Antibody mutations at the surface of PZ12b

The target is PZ12b, a bacterial protein, and the chain considered here may be a single domain of it.

Target sequence: MKLNLKKSFQKDFDKLLLNGFDDSVLKEVILTLRKKEPLPPPFKDHALKGVWKPYRECHIKPDVLLVYRVKDNVLTLVRLGSHSELF

Starting antibody Fv: VH: EVQLVESGGGLVQPGGSLRLSCAASGFTFSYYSMNWVRQAPGKGLEWVGEIINYFGDGTTHYAESVKGRFTISRDDSKNSLYLQMNSLKTEDTAVYYCARLLGPGAEVRGKIVYYAPWGQGTTVTVSS VL: DIVMTQTPLSLSVTPGQPASISCKSSQSLVSLSGLTHLNWVLQKPGQSPQRLIYEDSNRDSGVPDRFSGSGSGTDFTLKISRVEAEDVGVYYCMQDLDLYTFGQGTKLEIK

In silico complex, binder last:
Amino acid sequence: MKLNLKKSFQKDFDKLLLNGFDDSVLKEVILTLRKKEPLPPPFKDHALKGVWKPYRECHIKPDVLLVYRVKDNVLTLVRLGSHSELF
Amino acid sequence: EVQLVESGGGLVQPGGSLRLSCAASGFTFSYYSMNWVRQAPGKGLEWVGEIINYFGDGTTHYAESVKGRFTISRDDSKNSLYLQMNSLKTEDTAVYYCARLLGPGAEVRGKIVYYAPWGQGTTVTVSS
Amino acid sequence: DIVMTQTPLSLSVTPGQPASISCKSSQSLVSLSGLTHLNWVLQKPGQSPQRLIYEDSNRDSGVPDRFSGSGSGTDFTLKISRVEAEDVGVYYCMQDLDLYTFGQGTKLEIK
């Protein structure tokens, strides 16, 4: 699956790295999604509604959400951060 | 302490090839998308292309003016960014900058952190 | 491709006077999350470019508060409240919403 990193995701990731974010879980999640495999239940993967259709979110950590989409064999990463920062 | 240093510029004839390098230091290079930007003599800045960070699995994007002729690569183990330029034209004559174009400016732990550094540039002249 | 258009292309200012530079994009630079993908970059004579403003109105570290950015989804302005000799150079707007595009640049000179 091809990967598309939106600028918003890249900016979010940069901010988290400056604050000591450990990217190991995020790497595992991205790899799983690229293989078209379902995320295990602890990640609470689900579809978003309203203006955020057709995006999905999952929990990298309790306070770090990944917003993403899969379409036409492309995994698009949109946002990464806390619920209050993203919504 | 963050530095980007370009090298490999020079004089080349039209149709020739040249490889530019950018050495990075002072940050974890693999975490960041990197860019090439050029400036022809007396002209403005022109984005050349990007290579995405380590999540991107070698994904690159190019300005239409260089697509098919230029190739961006990176070696994260050497903290290095590269630009392979083939089928060079006189309009490719420019100073070439290595840059991080994304990132917020911020104060972290009481220190000012520069998140969008540019190198000093390397000059490419394409002339017969 | 997002086209960025700057006006004026050249500006000559008496020290201490204000300056204003306009930038227009061919499409909105506001993303779904409300971020505005507009930056201002300065290249001083003989130097590499440096970012001044990111996300429309945020000054980068060390940038004096006499610089201010503002705008709407397609129309953006950089203002310098009191021009100083060190402000001489070429000012570029740059979008980062879809790839990257620079404006043509505005050369600021002292009268």
């Amino acid at each position: 699956m091809k990967l598309n990193l939106k600028k918003s995701f890249q900016k979010d990731f940069d901010k988290l790295l400056l604050n000591g974010f450990d990217d190991s879980v995020l790497k595992e999640v991205i790899l799983t999604l690229r293989k078209k495999e379902p995320l295990p239940p602890p990640f609470k993967d689900h579809a978003l509604k309203g203006v955020w259709k057709p995006y999905r979110e999952c929990h990298i950590k309790p306070d770090v959400l990944l917003v993403y989409r899969v379409k036409d064999n492309v995994l698009t990463l949109v946002r990464l951060g806390s619920h209050s920062e993203l919504f | 302490e963050v530095q980007l240093v370009e090298s490999g510029g020079g004089l080349v004839q039209p149709g020739g090839s040249l490889r530019l390098s950018c050495a990075a230091s002072g940050f974890t290079f693999s975490y960041y998308s990197m860019n090439w930007v050029r400036q022809a003599p007396g002209k403005g800045l022109e984005w050349v292309g990007e290579i995405i960070n380590y999540f991107g699995d070698g994904t690159t994007h190019y300005a239409e003016s260089v697509k098919g002729r230029f190739t961006i690569s990176r070696d994260d183990s050497k903290n290095s960014l590269y630009l392979q330029m083939n089928s060079l034209k006189t309009e490719d004559t420019a100073v070439y900058y290595c840059a991080r174009l994304l990132g917020p400016g911020a104060e972290v732990r009481g220190k000012i952190v520069y998140y969008a550094p540019w190198g000093q540039g390397t000059t490419v002249t394409v002339s017969s | 491709d997002i086209v960025m258009t700057q006006t004026p292309l050249s500006l000559s200012v008496t020290p201490g006077q204000p300056a204003s530079i306009s930038c227009k994009s061919s499409q909105s630079l506001v993303s779904l999350s409300g971020l505005t993908h507009l930056n201002w970059v300065l290249q001083k004579p003989g130097q590499s470019p440096q970012r001044l403003i990111y996300e429309d109105s945020n000054r980068d570290s060390g940038v004096p508060d006499r610089f201010s950015g503002s705008g709407s989804g397609t129309d953006f302005t950089l203002k310098i409240s009191r021009v100083e000799a060190e402000d001489v150079g070429v000012y570029y707007c740059m979008q980062d919403l879809d790839l990257y595009t620079f404006g043509q640049g505005t050369k600021l000179e002292i009268k």

The site is mostly helical. It includes a hydrophobic patch around F9, F13 and I30, a polar stretch with K7, Q10, K11 and D14, and a flank formed by W52, Y55 and R79. Antibody residues are marked HC for the heavy chain or LC for the light chain, and unmarked residues belong to the target. Numbering is sequential along each chain, not by an antibody scheme. Nothing here is measured: the structures and the effects on binding are a prediction model's guesses, presumably sensible ones. Each mutant is compared with the parent, the best design up to that point.

What happens with HC Y54E/LC S33T? The pair is predicted to impair binding. In the parent, HC Y54 in CDR-H2 lies against F13 and K27 and hydrogen-bonds to D23, while LC S33 in CDR-L1 touches R79. The mutant cannot be placed reliably on the target. Trading a ring for a negative charge near D23 is a plausible cause, but the two mutations cannot be separated.

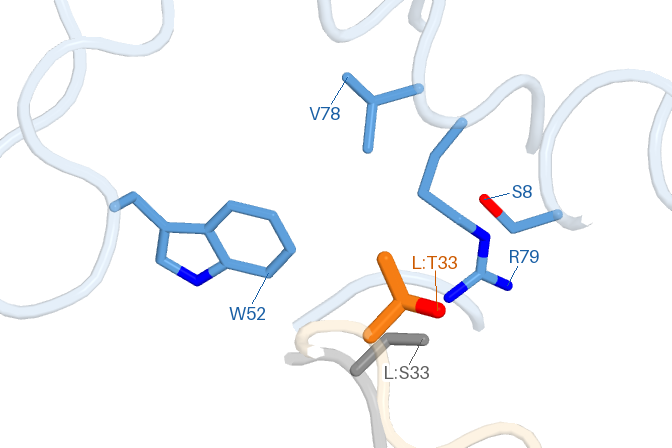
LC S33T with target S8, W52, V78 and R79, showing the old side chain in gray, the new one in orange and target residues in blue. Each close-up shows one of several predicted models, with close polar atoms joined by dashes; only those that persist from model to model count as bonds in the text.

How does HC Y31H, in CDR-H1, fare? Predicted binding is about unchanged, and the parent stays. Tyrosine reaches F13, L17 and D23, whereas the smaller histidine ring keeps only L17, which suggests that the other two contacts add little.

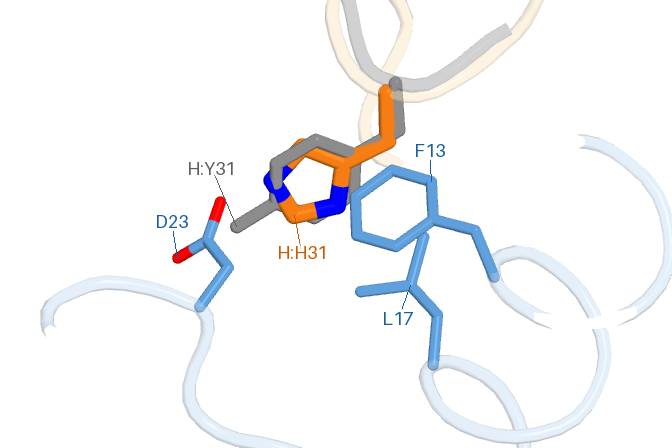
HC Y31H with target F13, L17 and D23.

What about HC S33N, in the same loop? This mutant is less likely to bind, by the model. Serine hydrogen-bonds to Q10, and with asparagine no dependable arrangement of the complex emerges. Asparagine can form hydrogen bonds too, so its extra size may be the difficulty.

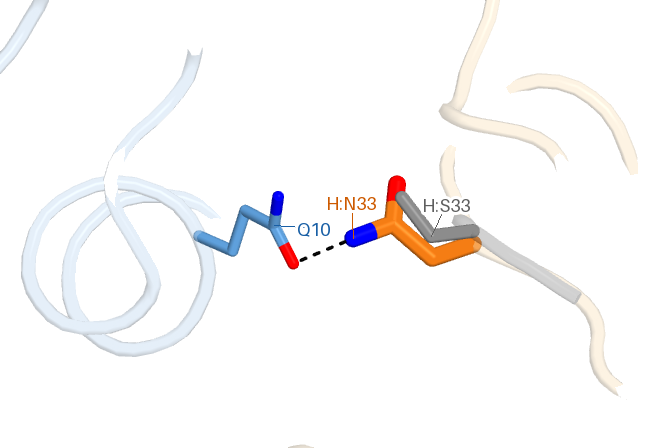
HC S33N beside target Q10.

And if that position takes a hydrophobic residue, HC S33I? It too is predicted to impair binding. Isoleucine adds branched bulk and has no hydroxyl to offer Q10. Either could matter, and the modelled complex is too uncertain to say which.

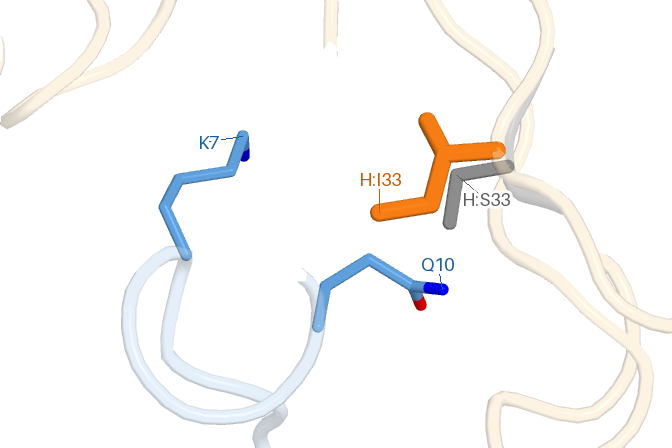
HC S33I with target K7 and Q10.

What does HC F55L do in CDR-H2? It is predicted to improve binding greatly, and this mutant becomes the parent. Phenylalanine contacts F9, F13, L26, K27 and I30, while leucine keeps just F9, F13 and I30. A smaller, more flexible hydrophobic group presumably settles into this patch between helices with less strain. Touching more residues need not mean fitting better.

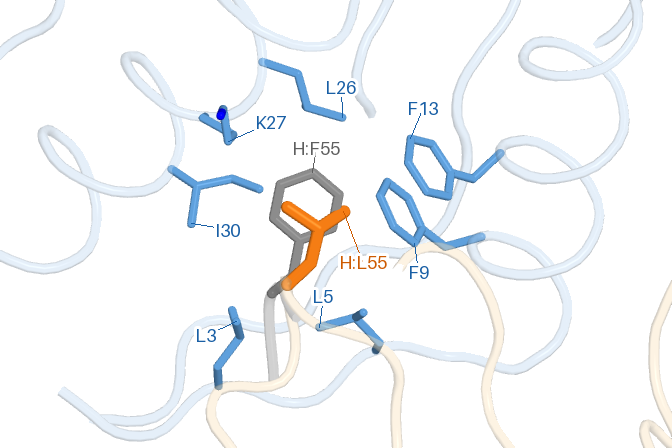
HC F55L among target L3, L5, F9, F13, L26, K27 and I30.

Where does LC L35N/L97Y take us? By the model, it is less likely to bind, so neither mutation is kept. In CDR-L1, LC L35 rests against S8, and its replacement only grazes R79. In CDR-L3, LC position 97 scarcely reaches K7 with either side chain. A salt bridge appears between LC E55 and K11, so the contacts give no clear account of the decline.

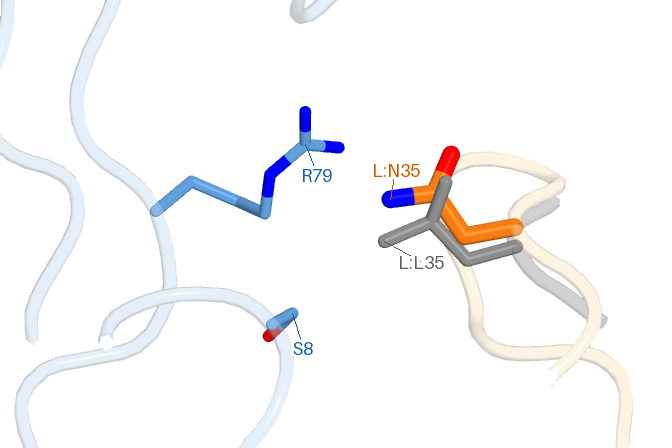
LC L35N, from the LC L35N/L97Y mutant, with target S8 and R79.

What if the pairing is LC L35N/Y100E? This combination is predicted to improve binding, and both mutations pass into the parent. LC N35 gives up leucine's contact with S8 and hydrogen-bonds to R79. In CDR-L3, LC E100 forms a salt bridge with K7, where tyrosine merely leans on it. Elsewhere, LC L32 gains V51 and LC E55 pairs with K11, while LC S33 loses its packing against R79. Matching the charge of K7 is an attractive explanation, although neither mutation is tested alone.

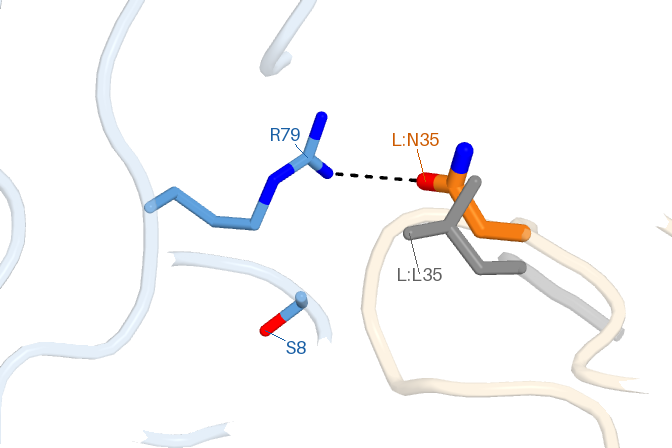
LC L35N, from the LC L35N/Y100E mutant, with target S8 and R79.

What follows from HC Y32K in CDR-H1? The mutant is about as likely to bind as the parent, by the model, and is not adopted. Tyrosine's contact with D14 becomes a salt bridge, but the bridge from LC E55 to K11 disappears, and HC I112 replaces HC Y115 against L18. The gains and losses may simply cancel.

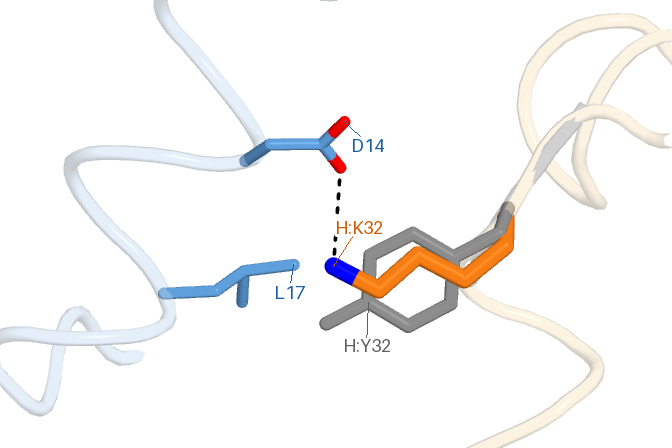
HC Y32K with target D14 and L17.

How about HC Y31L/LC N35E? Together they are predicted to impair binding severely. Leucine touches L17, as tyrosine does in this parent, and glutamate turns the hydrogen bond with R79 into a salt bridge. HC Y115 loses L18, but these modest shifts hardly explain so large a decline.

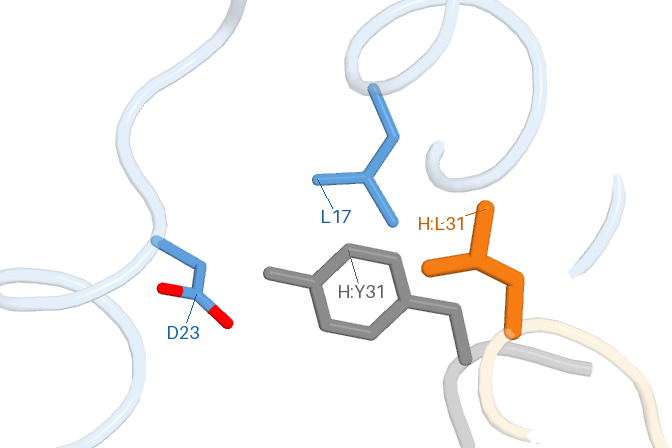
HC Y31L with target L17 and D23.

What would you expect from HC S33N/Y115V? The model makes this mutant far less likely to bind. Asparagine only brushes Q10, without serine's hydrogen bond, and in CDR-H3 the short valine hardly reaches L18, where tyrosine rests. HC Y31 gains a hydrogen bond to D23, while CDR-L1 loses contacts with V51 and W52. The result agrees with HC S33N alone, though the valine may contribute.

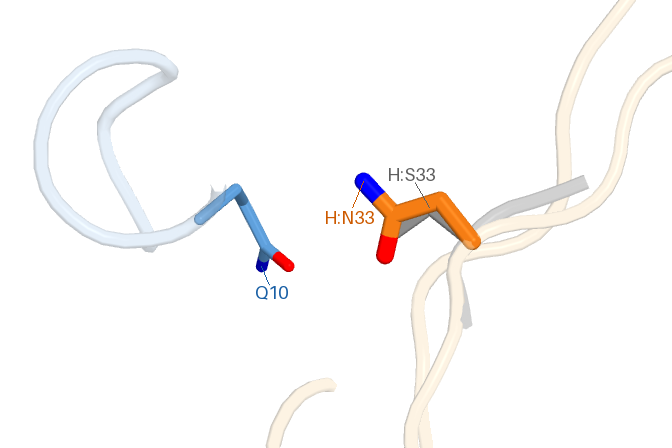
HC S33N, from the double mutant, beside target Q10.

How does a polar ring do, as in HC S33H? It is predicted to impair binding sharply. The parent's hydrogen bond to Q10 gives way to a complex with no trustworthy placement. Histidine probably needs more room than this position allows.

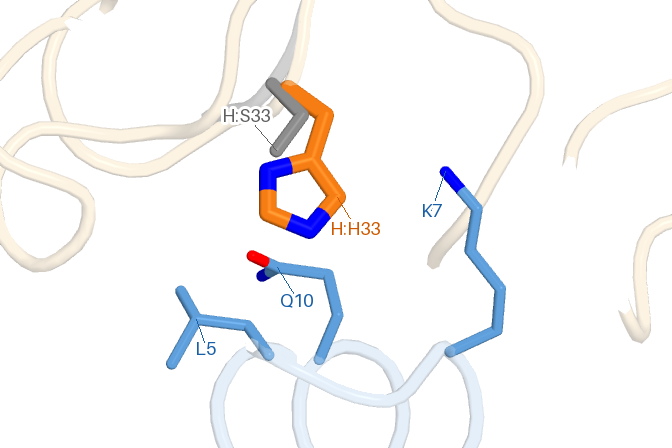
HC S33H with target L5, K7 and Q10.

What does HC Y31L do by itself? It leaves the antibody much less likely to bind, by the model. This mutation could therefore account for the earlier decline with LC N35E, whose own effect remains unknown. Both side chains touch L17, so the contacts offer no explanation. Since histidine is tolerated, albeit in an earlier parent, a flat aromatic ring may be what suits this position.

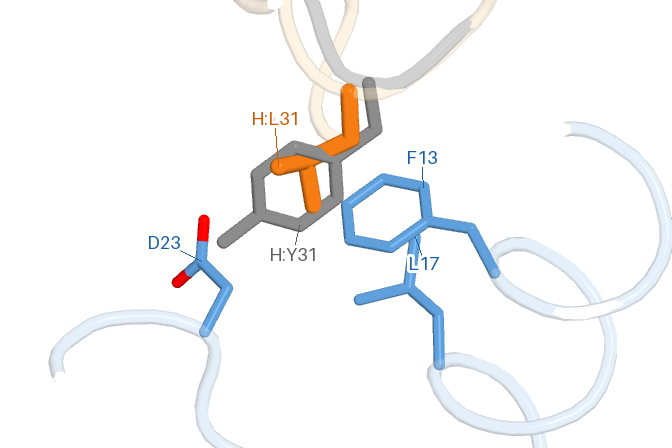
HC Y31L with target F13, L17 and D23.

And a long, charged side chain, HC S33K? Binding is predicted to be greatly impaired. Where serine bonds to Q10, lysine leaves the model unsure how the proteins meet. Amide, hydrophobic, aromatic and basic replacements all fare poorly here, and all are larger than serine, which points to a tight space.

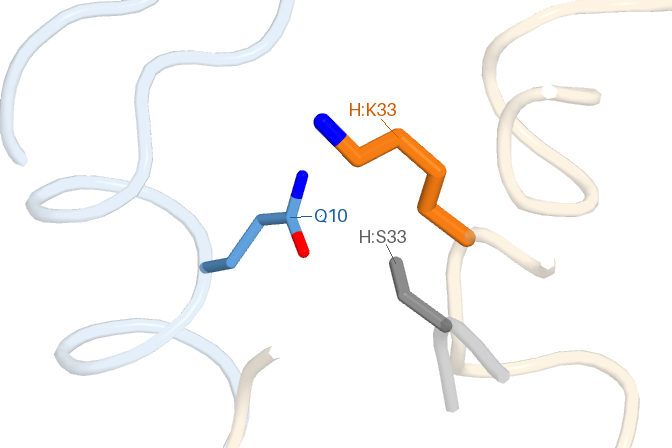
HC S33K beside target Q10.

What comes of LC D96W in CDR-L3? This mutant is far less likely to bind, by the model. Tryptophan lies against K7 and K11 but cannot reproduce aspartate's salt bridge with K11. Contacts also vanish between HC L102 and Q10, HC Y115 and L18, and LC H37 and K7. The ring seems both to remove a useful charge and to disturb the surrounding fit.

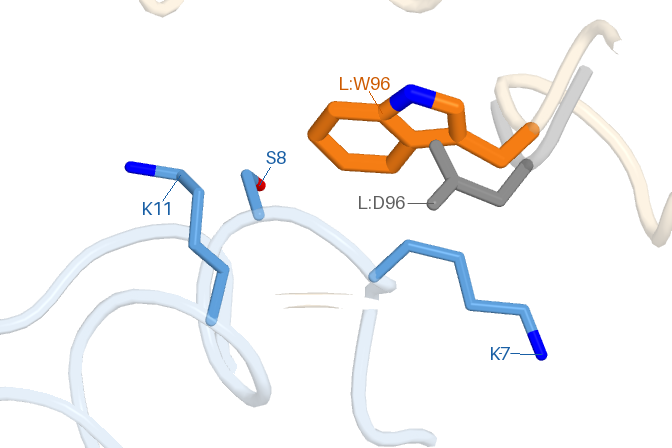
LC D96W with target K7, S8 and K11.

Which way does HC Y32S/LC L99W go? It is predicted to impair binding. Serine loses tyrosine's contact with D14 and finds no lasting partner, while tryptophan in CDR-L3 skims K7 just as leucine does. HC R100 gains a salt bridge with D14, but HC P104 loses D14 and K15, and LC E55 loses its bridge to K11. Looser packing around D14 may be responsible, though either mutation could be involved.

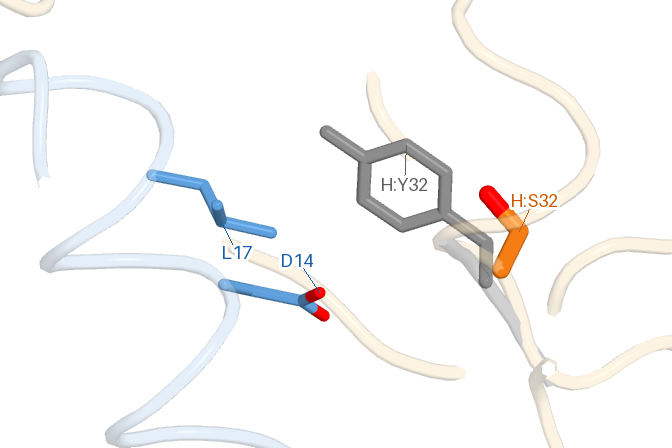
HC Y32S with target D14 and L17.

What is the effect of LC S31D in CDR-L1? The mutant is more likely to bind, by the model, and becomes the parent. Serine has no consistent target contact, and aspartate only just reaches S8. Nearby, LC S33 gains a hydrogen bond to the backbone of L86, while the loop gives up contacts with V51, W52 and K7. The benefit may be indirect, through a shift of the loop or added negative charge near a basic surface.

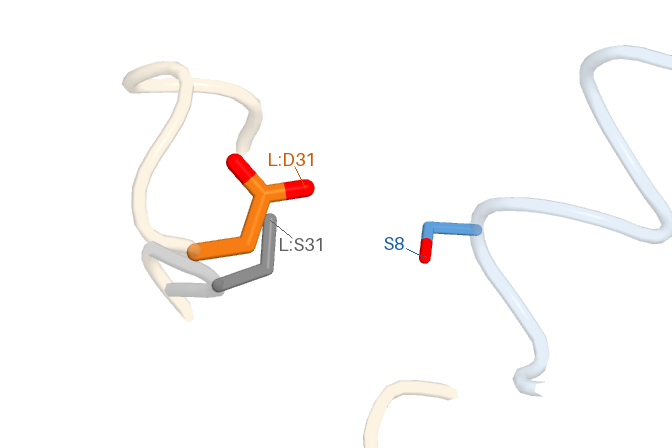
LC S31D beside target S8.

How does HC Y54N/LC S33R compare? The pair is predicted to impair binding substantially. Asparagine loses tyrosine's packing with F13 and its hydrogen bond to D23, keeping only glancing contact with D23 and K27. Arginine retains the bond to the L86 backbone and reaches F87, but puts a positive charge beside R79, to which serine hydrogen-bonds. Lost packing and charge repulsion are both plausible causes.

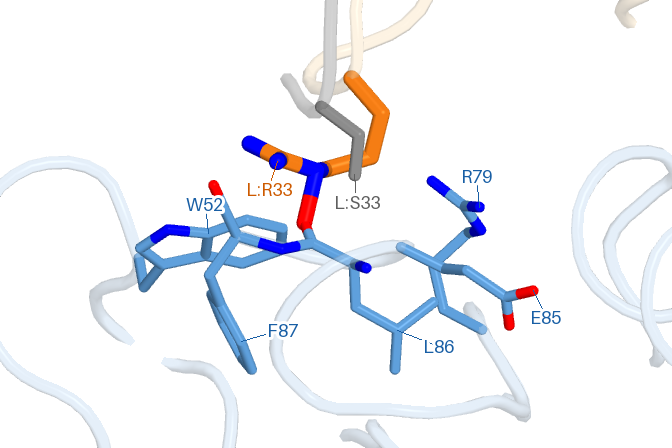
LC S33R with target W52, R79, E85, L86 and F87.

What about LC H37Y in CDR-L1? By the model, it makes binding less likely, and the parent stays. Both rings sit against S8 and K11, but only histidine hydrogen-bonds to K11. That loss appears to outweigh a new contact between HC I112 and L18.

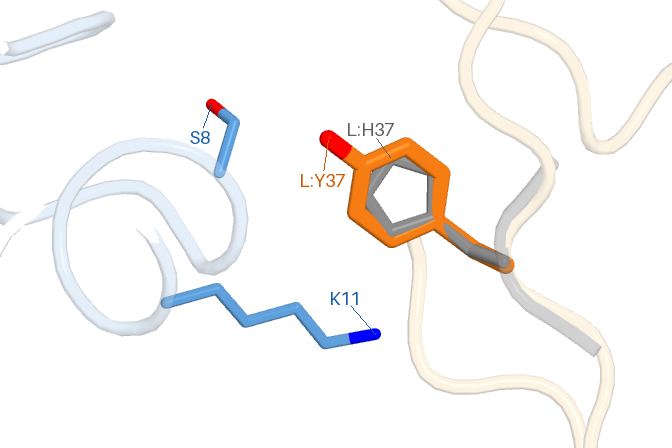
LC H37Y with target S8 and K11.

The best design overall carries HC F55L and LC S31D/L35N/Y100E. By the model, it is far more likely to bind than the starting antibody, and its interface is predicted with confidence.

Final sequence: VH: EVQLVESGGGLVQPGGSLRLSCAASGFTFSYYSMNWVRQAPGKGLEWVGEIINYLGDGTTHYAESVKGRFTISRDDSKNSLYLQMNSLKTEDTAVYYCARLLGPGAEVRGKIVYYAPWGQGTTVTVSS VL: DIVMTQTPLSLSVTPGQPASISCKSSQSLVDLSGNTHLNWVLQKPGQSPQRLIYEDSNRDSGVPDRFSGSGSGTDFTLKISRVEAEDVGVYYCMQDLDLETFGQGTKLEIK

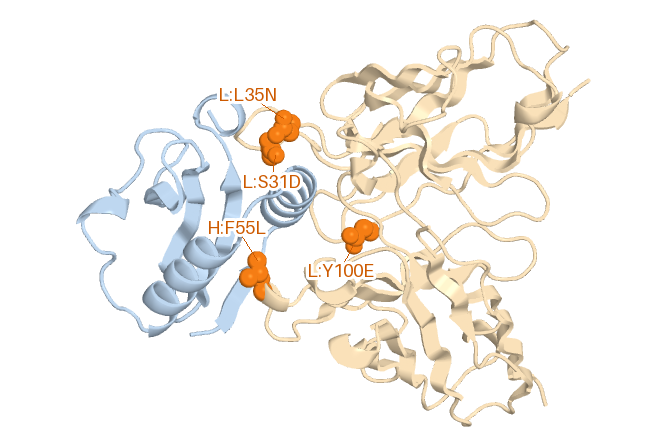
The whole final complex, with the target in pale blue, the antibody in pale orange and side chains that differ from the start as orange spheres.

So what does PZ12b want from a binder? At the patch formed by F9, F13 and I30, the predictions favor leucine over phenylalanine at HC 55, the clearest gain from a single mutation. Beside it, the favored design keeps HC Y54 against F13 and K27 with a hydrogen bond to D23, and HC D57 paired with R34. The predictions also favor a small serine at HC 33 for Q10 and an aromatic ring at HC 31 next to L17.

Around the target's lysines, they favor acidic and hydrogen-bonding partners: HC E50 and LC E100 for K7, and LC D96 and LC H37 for K11. In CDR-L1, LC L32 covers W52 and Y55, LC S33 bonds to R79 and the L86 backbone, and LC D31 seems to help with little direct contact. LC N35 and LC E100 are supported only as a pair, and the asparagine's bond to R79 is not among the final contacts.

The predictions argue against larger residues at HC 33, leucine at HC 31, tryptophan at LC 96 and tyrosine at LC 37. Less certainly, because the evidence comes from double mutants, they discourage removing the ring at HC 54 or placing a positive charge next to R79.